# Engineering an antibody Fv against elongation factor Tu

The surface covered by the binder was a patch of β-strands and adjoining loops on elongation factor Tu from Paenibacillaceae, with hydrophobic, polar and charged side chains lying close together. The sequence used may represent one domain of the protein.

Target sequence: MFELEVKDVFKITGRGYVIAGEITESGAILRNGDTLVNKEDREQKIEVNSIEMLNYGSASRKLNHIGFLTDISDEAAKALVGKRLCKK

Starting antibody Fv: VH: DVQLKQSGSSLVQPSQSLSVTCTVSGFPLTKFGLHWVRQSPGKGLEWLGVITRNGKPEYNAAFISRLSITKDNSKSQVFFKMNSLQARDTAIYYCARGGSSKSGDTTMAYWGQGTSVTVSS VL: DIQVTQTPSSLSASLGGKVTITCKTSQDVYNYFAWYQHKPGKGPRLLIHYASTLQPGIPSRFSGSGSGRDYSFSISNLEPEDIATYYCLQTINHATFGGGTKLEIK

Structure prediction before any mutation:
């Protein structure tokens, strides 16, 4: 079972939102085209349009961090920080 | 062959509007966003905004109240309009397209020739 | 808004020498960061994208490095054609250029 805790959201200008987070359960590999579900709102589906390999600052470089592009509203993106997303 | 060709005016009176058309070739506007940047003597390069491939504009907050970026995908044209120009808006205005990089095409690799705009005082 | 502080604002250096320009961002930008050369009468020229990746056709004497909030750009073996103003650019949550560094060669 794949699970991600959302740590940050940011927009790649002119392109879309990146959902950035820490992989908390890595039982499955995240791939382009996957659909994630918010554990707190199972009707909220988040599409993985493109995997982004993020480079974090020196304060907290972790090997289990990942990001992906998705097409969501500004409000939905901000609301995801702190949420857990899973693949089913 | 990627090309960006700009048109538009070069002399504007205070409080009037600037309109610049960027006509592109070698790529479809349905797959790439188009950015606008200006170079002024006092401030160097400033990012003004982008029209995304989906037709949604994003604007620099300092310009959002007087800036409009739109496009016509079938004509391969992007339209830049800025209202209420003042002397501080004297600059060279550029349209630019992002490159195809692993970071999602966010860097401006292809540039128009520039449109020199002078706002008379 | 993400602020970008570029230093120094101007440089003077000798032919064959090396210069380094730095940019700091007000928050992490995850290497969505680029370096440009701008000469009078020409449009800006992209040199480096994603912090350290050279654009095709750019000589290897240009280099970039950094991560998080701290980014550096260097030119080694300076040539007369390198006289220009150099800008960094962050490209998340809109986009922000640094203030520029005017390079002169003695």
């Amino acid at each position: 079972m794949f699970e991600l805790e959302v740590k940050d959201v940011f927009k790649i200008t002119g392109r879309g939102y990146v959902i950035a987070g820490e992989i908390t359960e890595s039982g499955a590999i995240l791939r382009n085209g996957d659909t994630l579900v918010n554990k707190e709102d199972r009707e909220q589906k988040i599409e993985v349009n493109s995997i982004e390999m993020l480079n974090y600052g020196s304060a907290s470089r972790k090997l289990n961090h990942i990001g992906f592009l998705t097409d969501i509203s500004d409000e939905a993106a901000k609301a995801l920080v702190g949420k857990r997303l899973c693949k089913k | 062959d990627v090309q960006l060709k700009q048109s538009g005016s070069s002399l504007v009176q205070p409080s009037q509007s600037l309109s610049v058309t960027c006509t592109v070739s070698g790529f479809p506007l349905t797959k790439f966003g188009l950015h606008w940047v200006r170079q002024s003597p006092g401030k160097g390069l400033e990012w003004l905004g982008v029209i995304t491939r989906n037709g949604k504009p994003e604007y620099n907050a300092a310009f959002i109240s007087r800036l409009s970026i739109t496009k016509d995908n079938s004509k391969s044209q992007v339209f830049f309009k800025m209202n209420s120009l003042q002397a501080r808006d004297t600059a060279i205005y550029y349209c630019a397209r992002g490159g195809s990089s692993k970071s999602g095409d966010t860097t401006m690799a292809y540039w128009g020739q520039g449109t020199s705009v002078t706002v008379s005082s | 808004d993400i602020q970008v502080t570029q230093t120094p604002s101007s440089l003077s250096a000798s032919l064959g020498g090396k210069v380094t320009i730095t940019c700091k961002t007000s928050q992490d930008v995850y290497n969505y960061f680029a370096w440009y050369q701008h000469k009078p009468g020409k449009g800006p020229r992209l040199l480096i994208h994603y912090a350290s990746t050279l654009q095709p056709g750019i000589p290897s004497r240009f280099s970039g490095s950094g991560s998080g909030r701290d980014y550096s750009f260097s030119i080694s073996n300076l040539e007369p054609e390198d006289i220009a103003t150099y800008y960094c650019l962050q490209t998340i949550n809109h986009a922000t250029f640094g203030g520029g560094t005017k390079l002169e060669i003695k």

All structures and outcomes described here were computed, and none was tested experimentally. Residues are numbered sequentially along each chain, without an antibody numbering scheme.

In the starting model, heavy-chain CDR-H2 and light-chain CDR-L3 met the target segment from Phe10 to Arg15, while light-chain CDR-L1 and CDR-L2 reached the segment from Glu52 to Tyr56. Each round altered the best design so far, the incumbent, and was judged against it.

Round 1. With light-chain Tyr32→Leu in CDR-L1, the modelled interface deteriorated. Tyrosine had rested against target Phe10 and Ile12 and hydrogen-bonded to target Glu52. Leucine kept both hydrophobic contacts but had no hydroxyl for Glu52, which suggested that the hydrogen bond mattered.

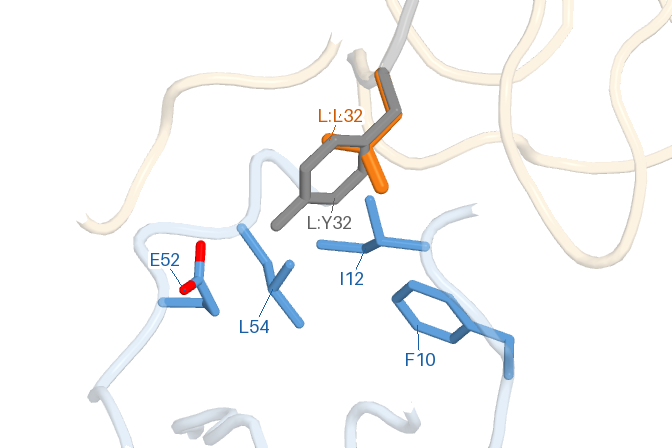
Light-chain Tyr32→Leu, with the old side chain in gray, the new one in orange, and target Phe10, Ile12, Glu52 and Leu54 in blue. The close-ups each come from a single predicted structure, whose polar contacts are dashed; a bond that most other predictions lack is treated as absent in the text.

Round 2. Heavy-chain Val50→Gln in CDR-H2 and Asp105→Leu in CDR-H3 together underperformed in silico. Valine had packed against target Gly14, whereas glutamine only grazed Thr13 and Gly14, and heavy-chain Trp47 lost its contact with target Thr13. Leucine exchanged a marginal contact with target Arg15 for no steady contact at all. Looser packing was a plausible cause, although the two changes could not be judged separately.

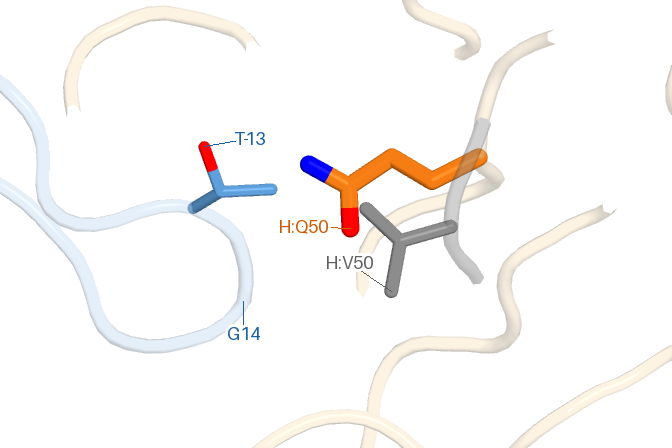
Heavy-chain Val50→Gln beside target Thr13 and Gly14.

Round 3. Light-chain Tyr32→Trp was expected to reduce affinity, and the starting design remained the incumbent. The larger ring lay against target Ile12 and Glu52 but lost both the Phe10 contact and the hydrogen bond to Glu52. Aromatic character alone apparently could not replace a well-placed hydroxyl.

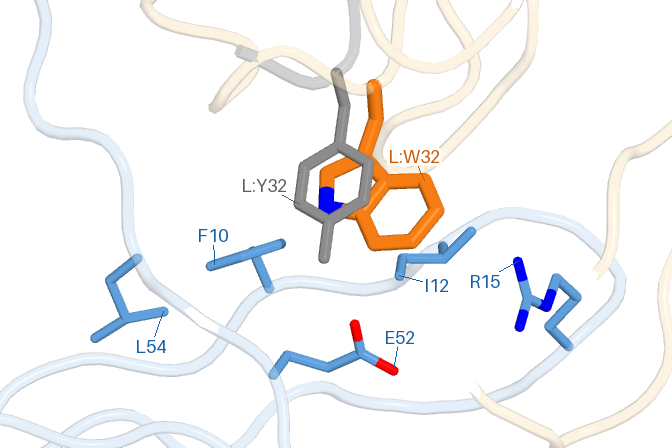
Light-chain Tyr32→Trp among target Phe10, Ile12, Arg15, Glu52 and Leu54.

Round 4. Heavy-chain Glu58→Asp in CDR-H2 and Asp105→Arg in CDR-H3 improved the modelled interface, and both were carried forward. Glutamate had merely leaned on target Lys11, while the shorter aspartate formed a salt bridge with it. Heavy-chain residue 105 went from brushing target Arg15 to brushing Glu52 and Met53. Elsewhere, heavy-chain Lys102 gained a backbone hydrogen bond to target Ser50, and light-chain Tyr32 reached target Leu54. The salt bridge was an attractive explanation, but neither change was tested alone.

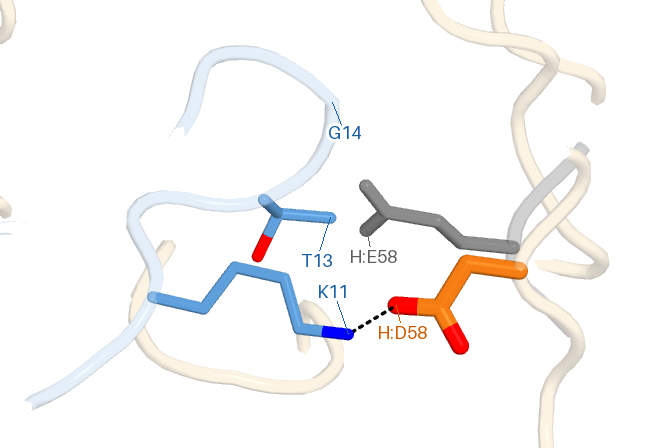
Heavy-chain Glu58→Asp with target Lys11, Thr13 and Gly14.

Round 5. Heavy-chain Lys102→Arg in CDR-H3 left the modelled interface essentially unchanged and was not adopted. Both residues bonded to target Ser50 through their backbone, a contact that needed no particular side chain.

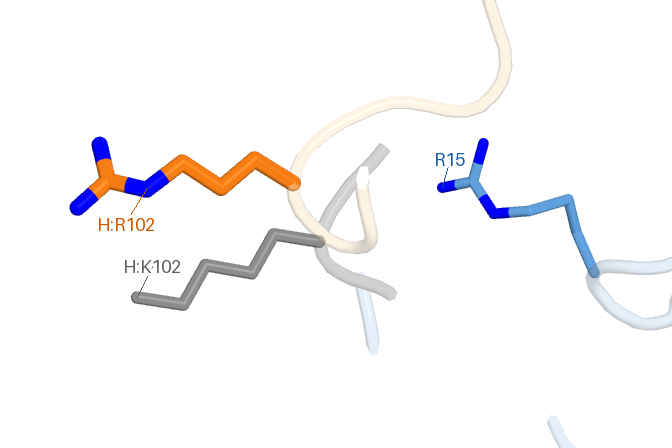
Heavy-chain Lys102→Arg, shown with target Arg15.

Round 6. When heavy-chain Asp58→Ser was combined with light-chain Tyr32→Glu, the modelled interface deteriorated sharply. Serine gave up the salt bridge to target Lys11. Glutamate still touched target Ile12 but lost Phe10 and Leu54, and it replaced the hydrogen bond to target Glu52 with a close approach of two negative charges. Lost attraction and new repulsion probably both contributed, in unknown proportions.

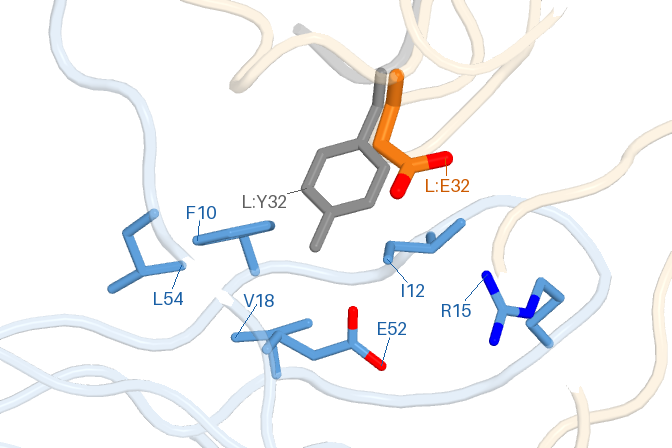
Light-chain Tyr32→Glu amid target Phe10, Ile12, Arg15, Val18, Glu52 and Leu54.

Round 7. Heavy-chain Gly104→Trp in CDR-H3 performed about as well as the incumbent in silico, so glycine stayed. In place of glycine's backbone hydrogen bond to target Glu52, tryptophan spread across target Ile12, Arg15, Gly16 and Leu69. The contacts with target Ser50 and Leu54 gained in round 4 disappeared, so gains and losses may have cancelled.

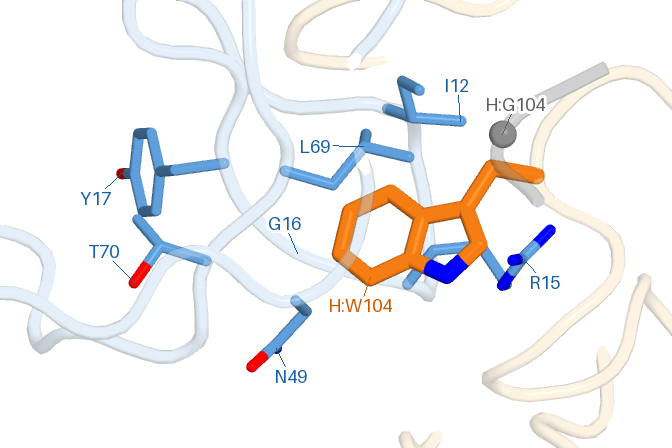
Heavy-chain Gly104→Trp with target residues including Ile12, Arg15, Gly16 and Leu69.

Round 8. Heavy-chain His35→Leu in CDR-H1 was expected to leave affinity much the same and was set aside. Histidine had packed against target Thr13, which leucine scarcely reached. A new backbone hydrogen bond from heavy-chain Thr106 to target Arg15 may have compensated.

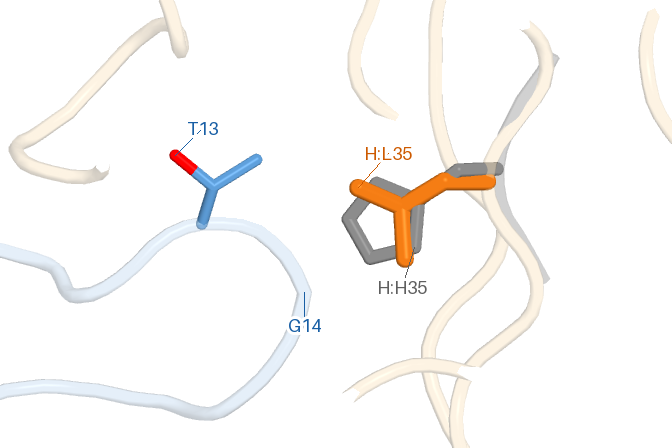
Heavy-chain His35→Leu near target Thr13 and Gly14.

Round 9. Heavy-chain Lys102→Ala made little difference in silico, and the incumbent stood. The backbone hydrogen bond to target Ser50 faded to a slight touch. Taken with round 5, this implied that neither that bond nor the positive charge contributed much.

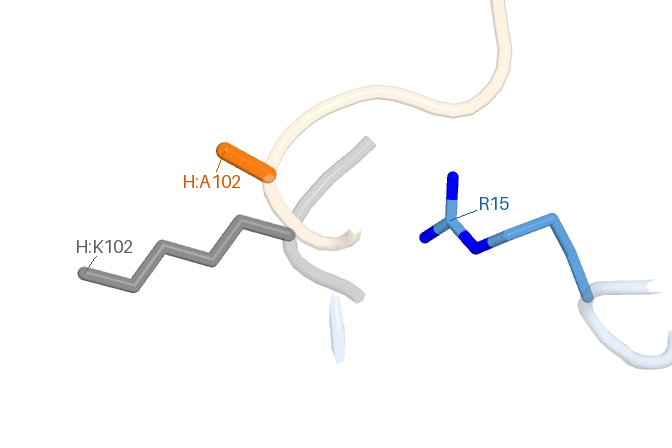
Heavy-chain Lys102→Ala, shown with target Arg15.

Round 10. Light-chain Tyr30→Val in CDR-L1 was expected to enhance affinity and entered the incumbent. Tyrosine had hydrogen-bonded to target Asp8 and touched Phe10 and Tyr56. Valine gave up the bond, kept both aromatic neighbours and added target Leu54 and Asn55. Light-chain Asp28 also settled against target Tyr56, although light-chain Tyr32 lost touch with Leu54. The compact hydrophobic side chain probably let the two loops fit more closely.

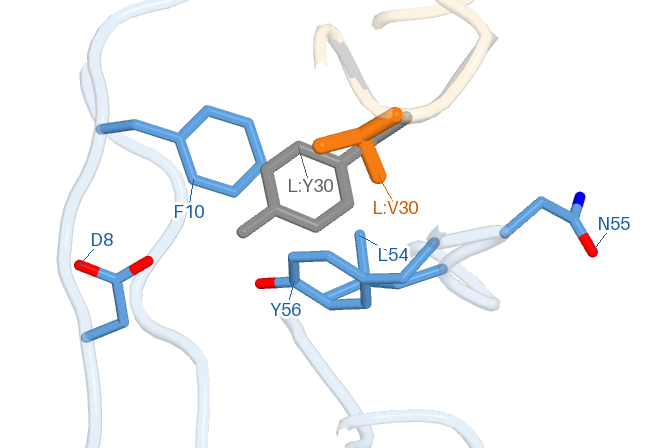
Light-chain Tyr30→Val among target Asp8, Phe10, Leu54, Asn55 and Tyr56.

Round 11. Heavy-chain Gly98→Asp in CDR-H3 outperformed the incumbent in silico and was retained. Glycine had made no lasting contact, whereas aspartate formed a salt bridge with target Arg15. Heavy-chain Arg53 and Asn54 also gained contacts with target Asp71, while heavy-chain Ser100 and Arg105 lost hydrogen bonds to target Arg15 and Met53, respectively. Giving Arg15 a countercharge seemed the likeliest source of the benefit.

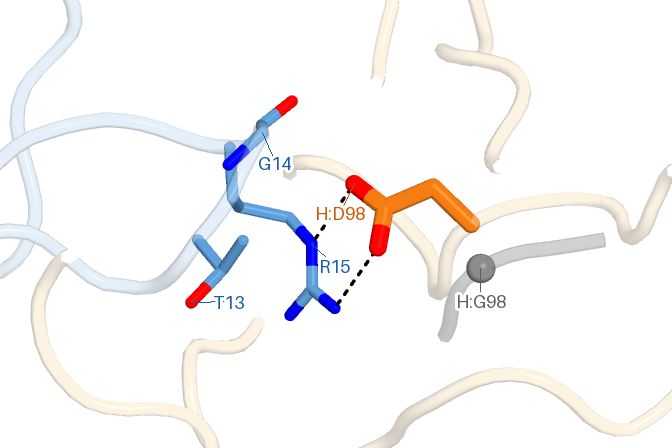
Heavy-chain Gly98→Asp beside target Thr13, Gly14 and Arg15.

Round 12. After heavy-chain Thr107→Gln in CDR-H3, the modelled interface deteriorated. Both residues only skimmed target Arg15, so their own contacts did not explain the result. The effect may have been indirect: heavy-chain Arg53 and Thr106 lost hydrogen bonds to Arg15, although heavy-chain Arg105 gained one, and Arg53 no longer lay against target Asp71.

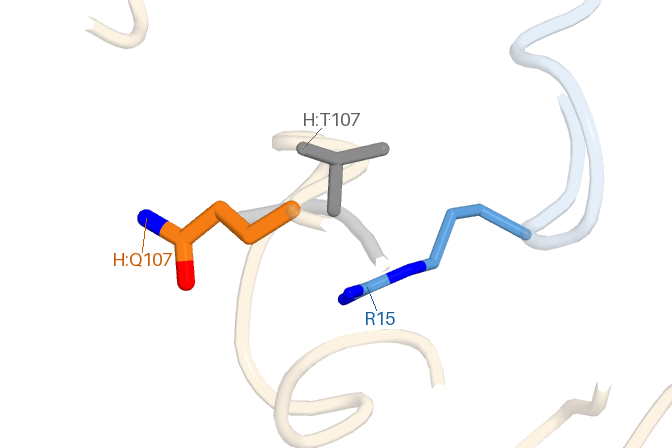
Heavy-chain Thr107→Gln near target Arg15.

Round 13. Heavy-chain Arg105→Ser was expected to reduce affinity and was discarded. In the incumbent, arginine by now formed a salt bridge with target Glu52 and a hydrogen bond to the backbone of Ile51. Serine offered only a backbone hydrogen bond to target Arg15. This isolated change suggested that the reach and charge of arginine were useful.

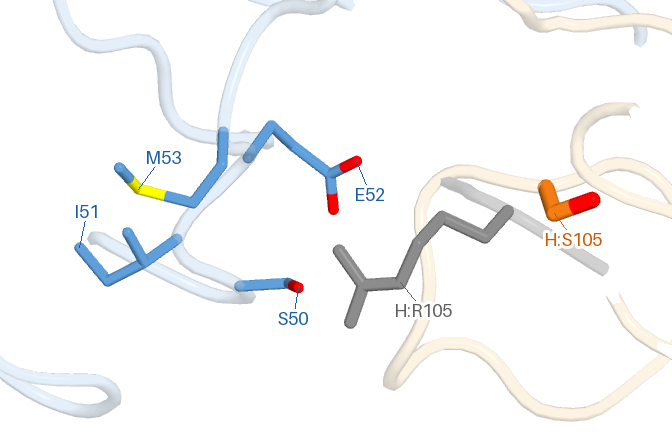
Heavy-chain Arg105→Ser alongside target Ser50, Ile51, Glu52 and Met53.

Round 14. Heavy-chain Asp58→Tyr in CDR-H2, paired with heavy-chain Gly99→Arg in CDR-H3, underperformed severely in silico. Aspartate had formed the salt bridge to target Lys11, and the glycine backbone had bonded to target Arg15. The variant could not be placed reliably on the target, so its contacts were unknown. Removing a charge pair or crowding a positive side chain against Arg15 could each have been harmful.

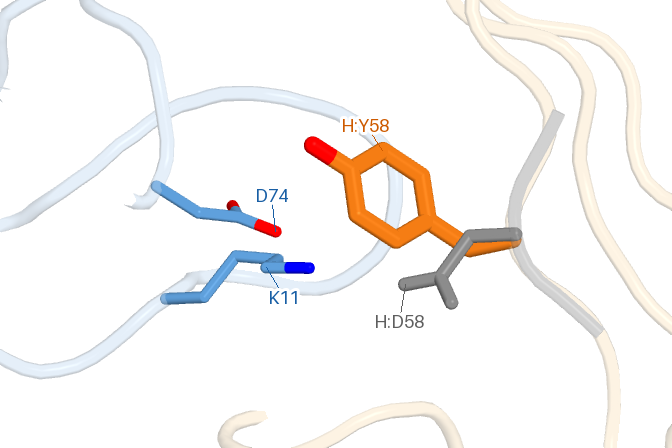
Heavy-chain Asp58→Tyr, superimposed on the earlier design's pose, with target Lys11 and Asp74.

Round 15. With light-chain Asn31→Gly in CDR-L1, the modelled interface improved, and the change was kept. Asparagine had packed against target Asn55, which glycine hardly touched. However, light-chain Val30 gained a backbone-to-backbone hydrogen bond with Asn55, and light-chain framework Ser67 came to rest against it. Removing the side chain may have allowed a closer backbone approach, outweighing losses that included the hydrogen bond from light-chain Tyr50 to Asn55.

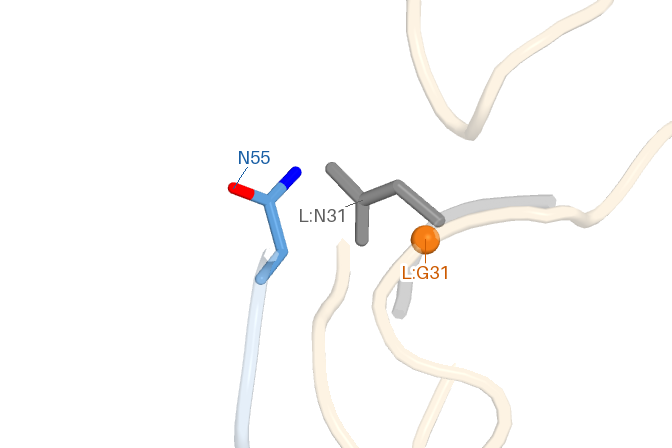
Light-chain Asn31→Gly beside target Asn55.

The best design combined heavy-chain Glu58→Asp, Gly98→Asp and Asp105→Arg with light-chain Tyr30→Val and Asn31→Gly. It far outperformed the starting design in silico, and its interface was predicted with confidence.

Final antibody Fv: VH: DVQLKQSGSSLVQPSQSLSVTCTVSGFPLTKFGLHWVRQSPGKGLEWLGVITRNGKPDYNAAFISRLSITKDNSKSQVFFKMNSLQARDTAIYYCARDGSSKSGRTTMAYWGQGTSVTVSS VL: DIQVTQTPSSLSASLGGKVTITCKTSQDVVGYFAWYQHKPGKGPRLLIHYASTLQPGIPSRFSGSGSGRDYSFSISNLEPEDIATYYCLQTINHATFGGGTKLEIK

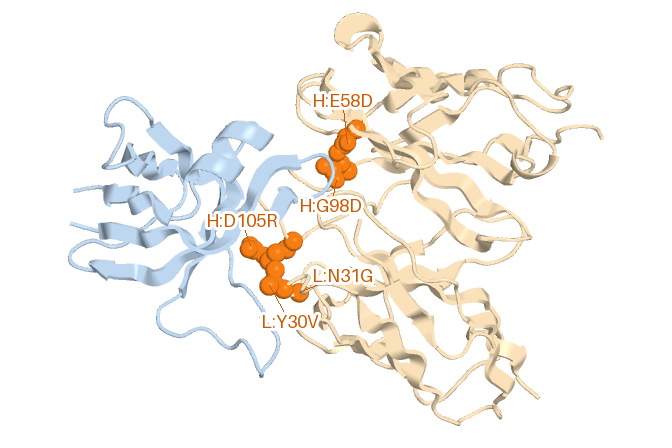
The final complex, with the target in pale blue, the binder in pale orange, and side chains that differ from the start as orange spheres.

Against this target, the predictions favored complementary charges on the heavy chain: Asp58 for target Lys11, Asp98 for target Arg15 and Arg105 for target Glu52. Heavy-chain Arg53 and Asn54 engaged target Asp71, and the CDR-H3 backbone gathered around Arg15. Heavy-chain Trp47, Val50 and Thr52 covered target Thr13 and Gly14, while the light-chain CDR-L3 backbone bonded to target Lys11 and Thr13.

In light-chain CDR-L1, the predictions favored a compact hydrophobic residue at position 30, against target Phe10, Leu54 and Tyr56, followed by glycine at 31. At 32 they preferred tyrosine, which combined hydrophobic packing with a hydrogen bond to target Glu52.

They disfavored every replacement tried for light-chain Tyr32, as well as serine at heavy-chain 105 and glutamine at heavy-chain 107. Paired changes also cautioned, less conclusively, against removing heavy-chain Asp58 or introducing heavy-chain Gln50 or Arg99. The changes tried at heavy-chain 35, 102 and 104 brought no predicted advantage, even where a large side chain touched more of the target.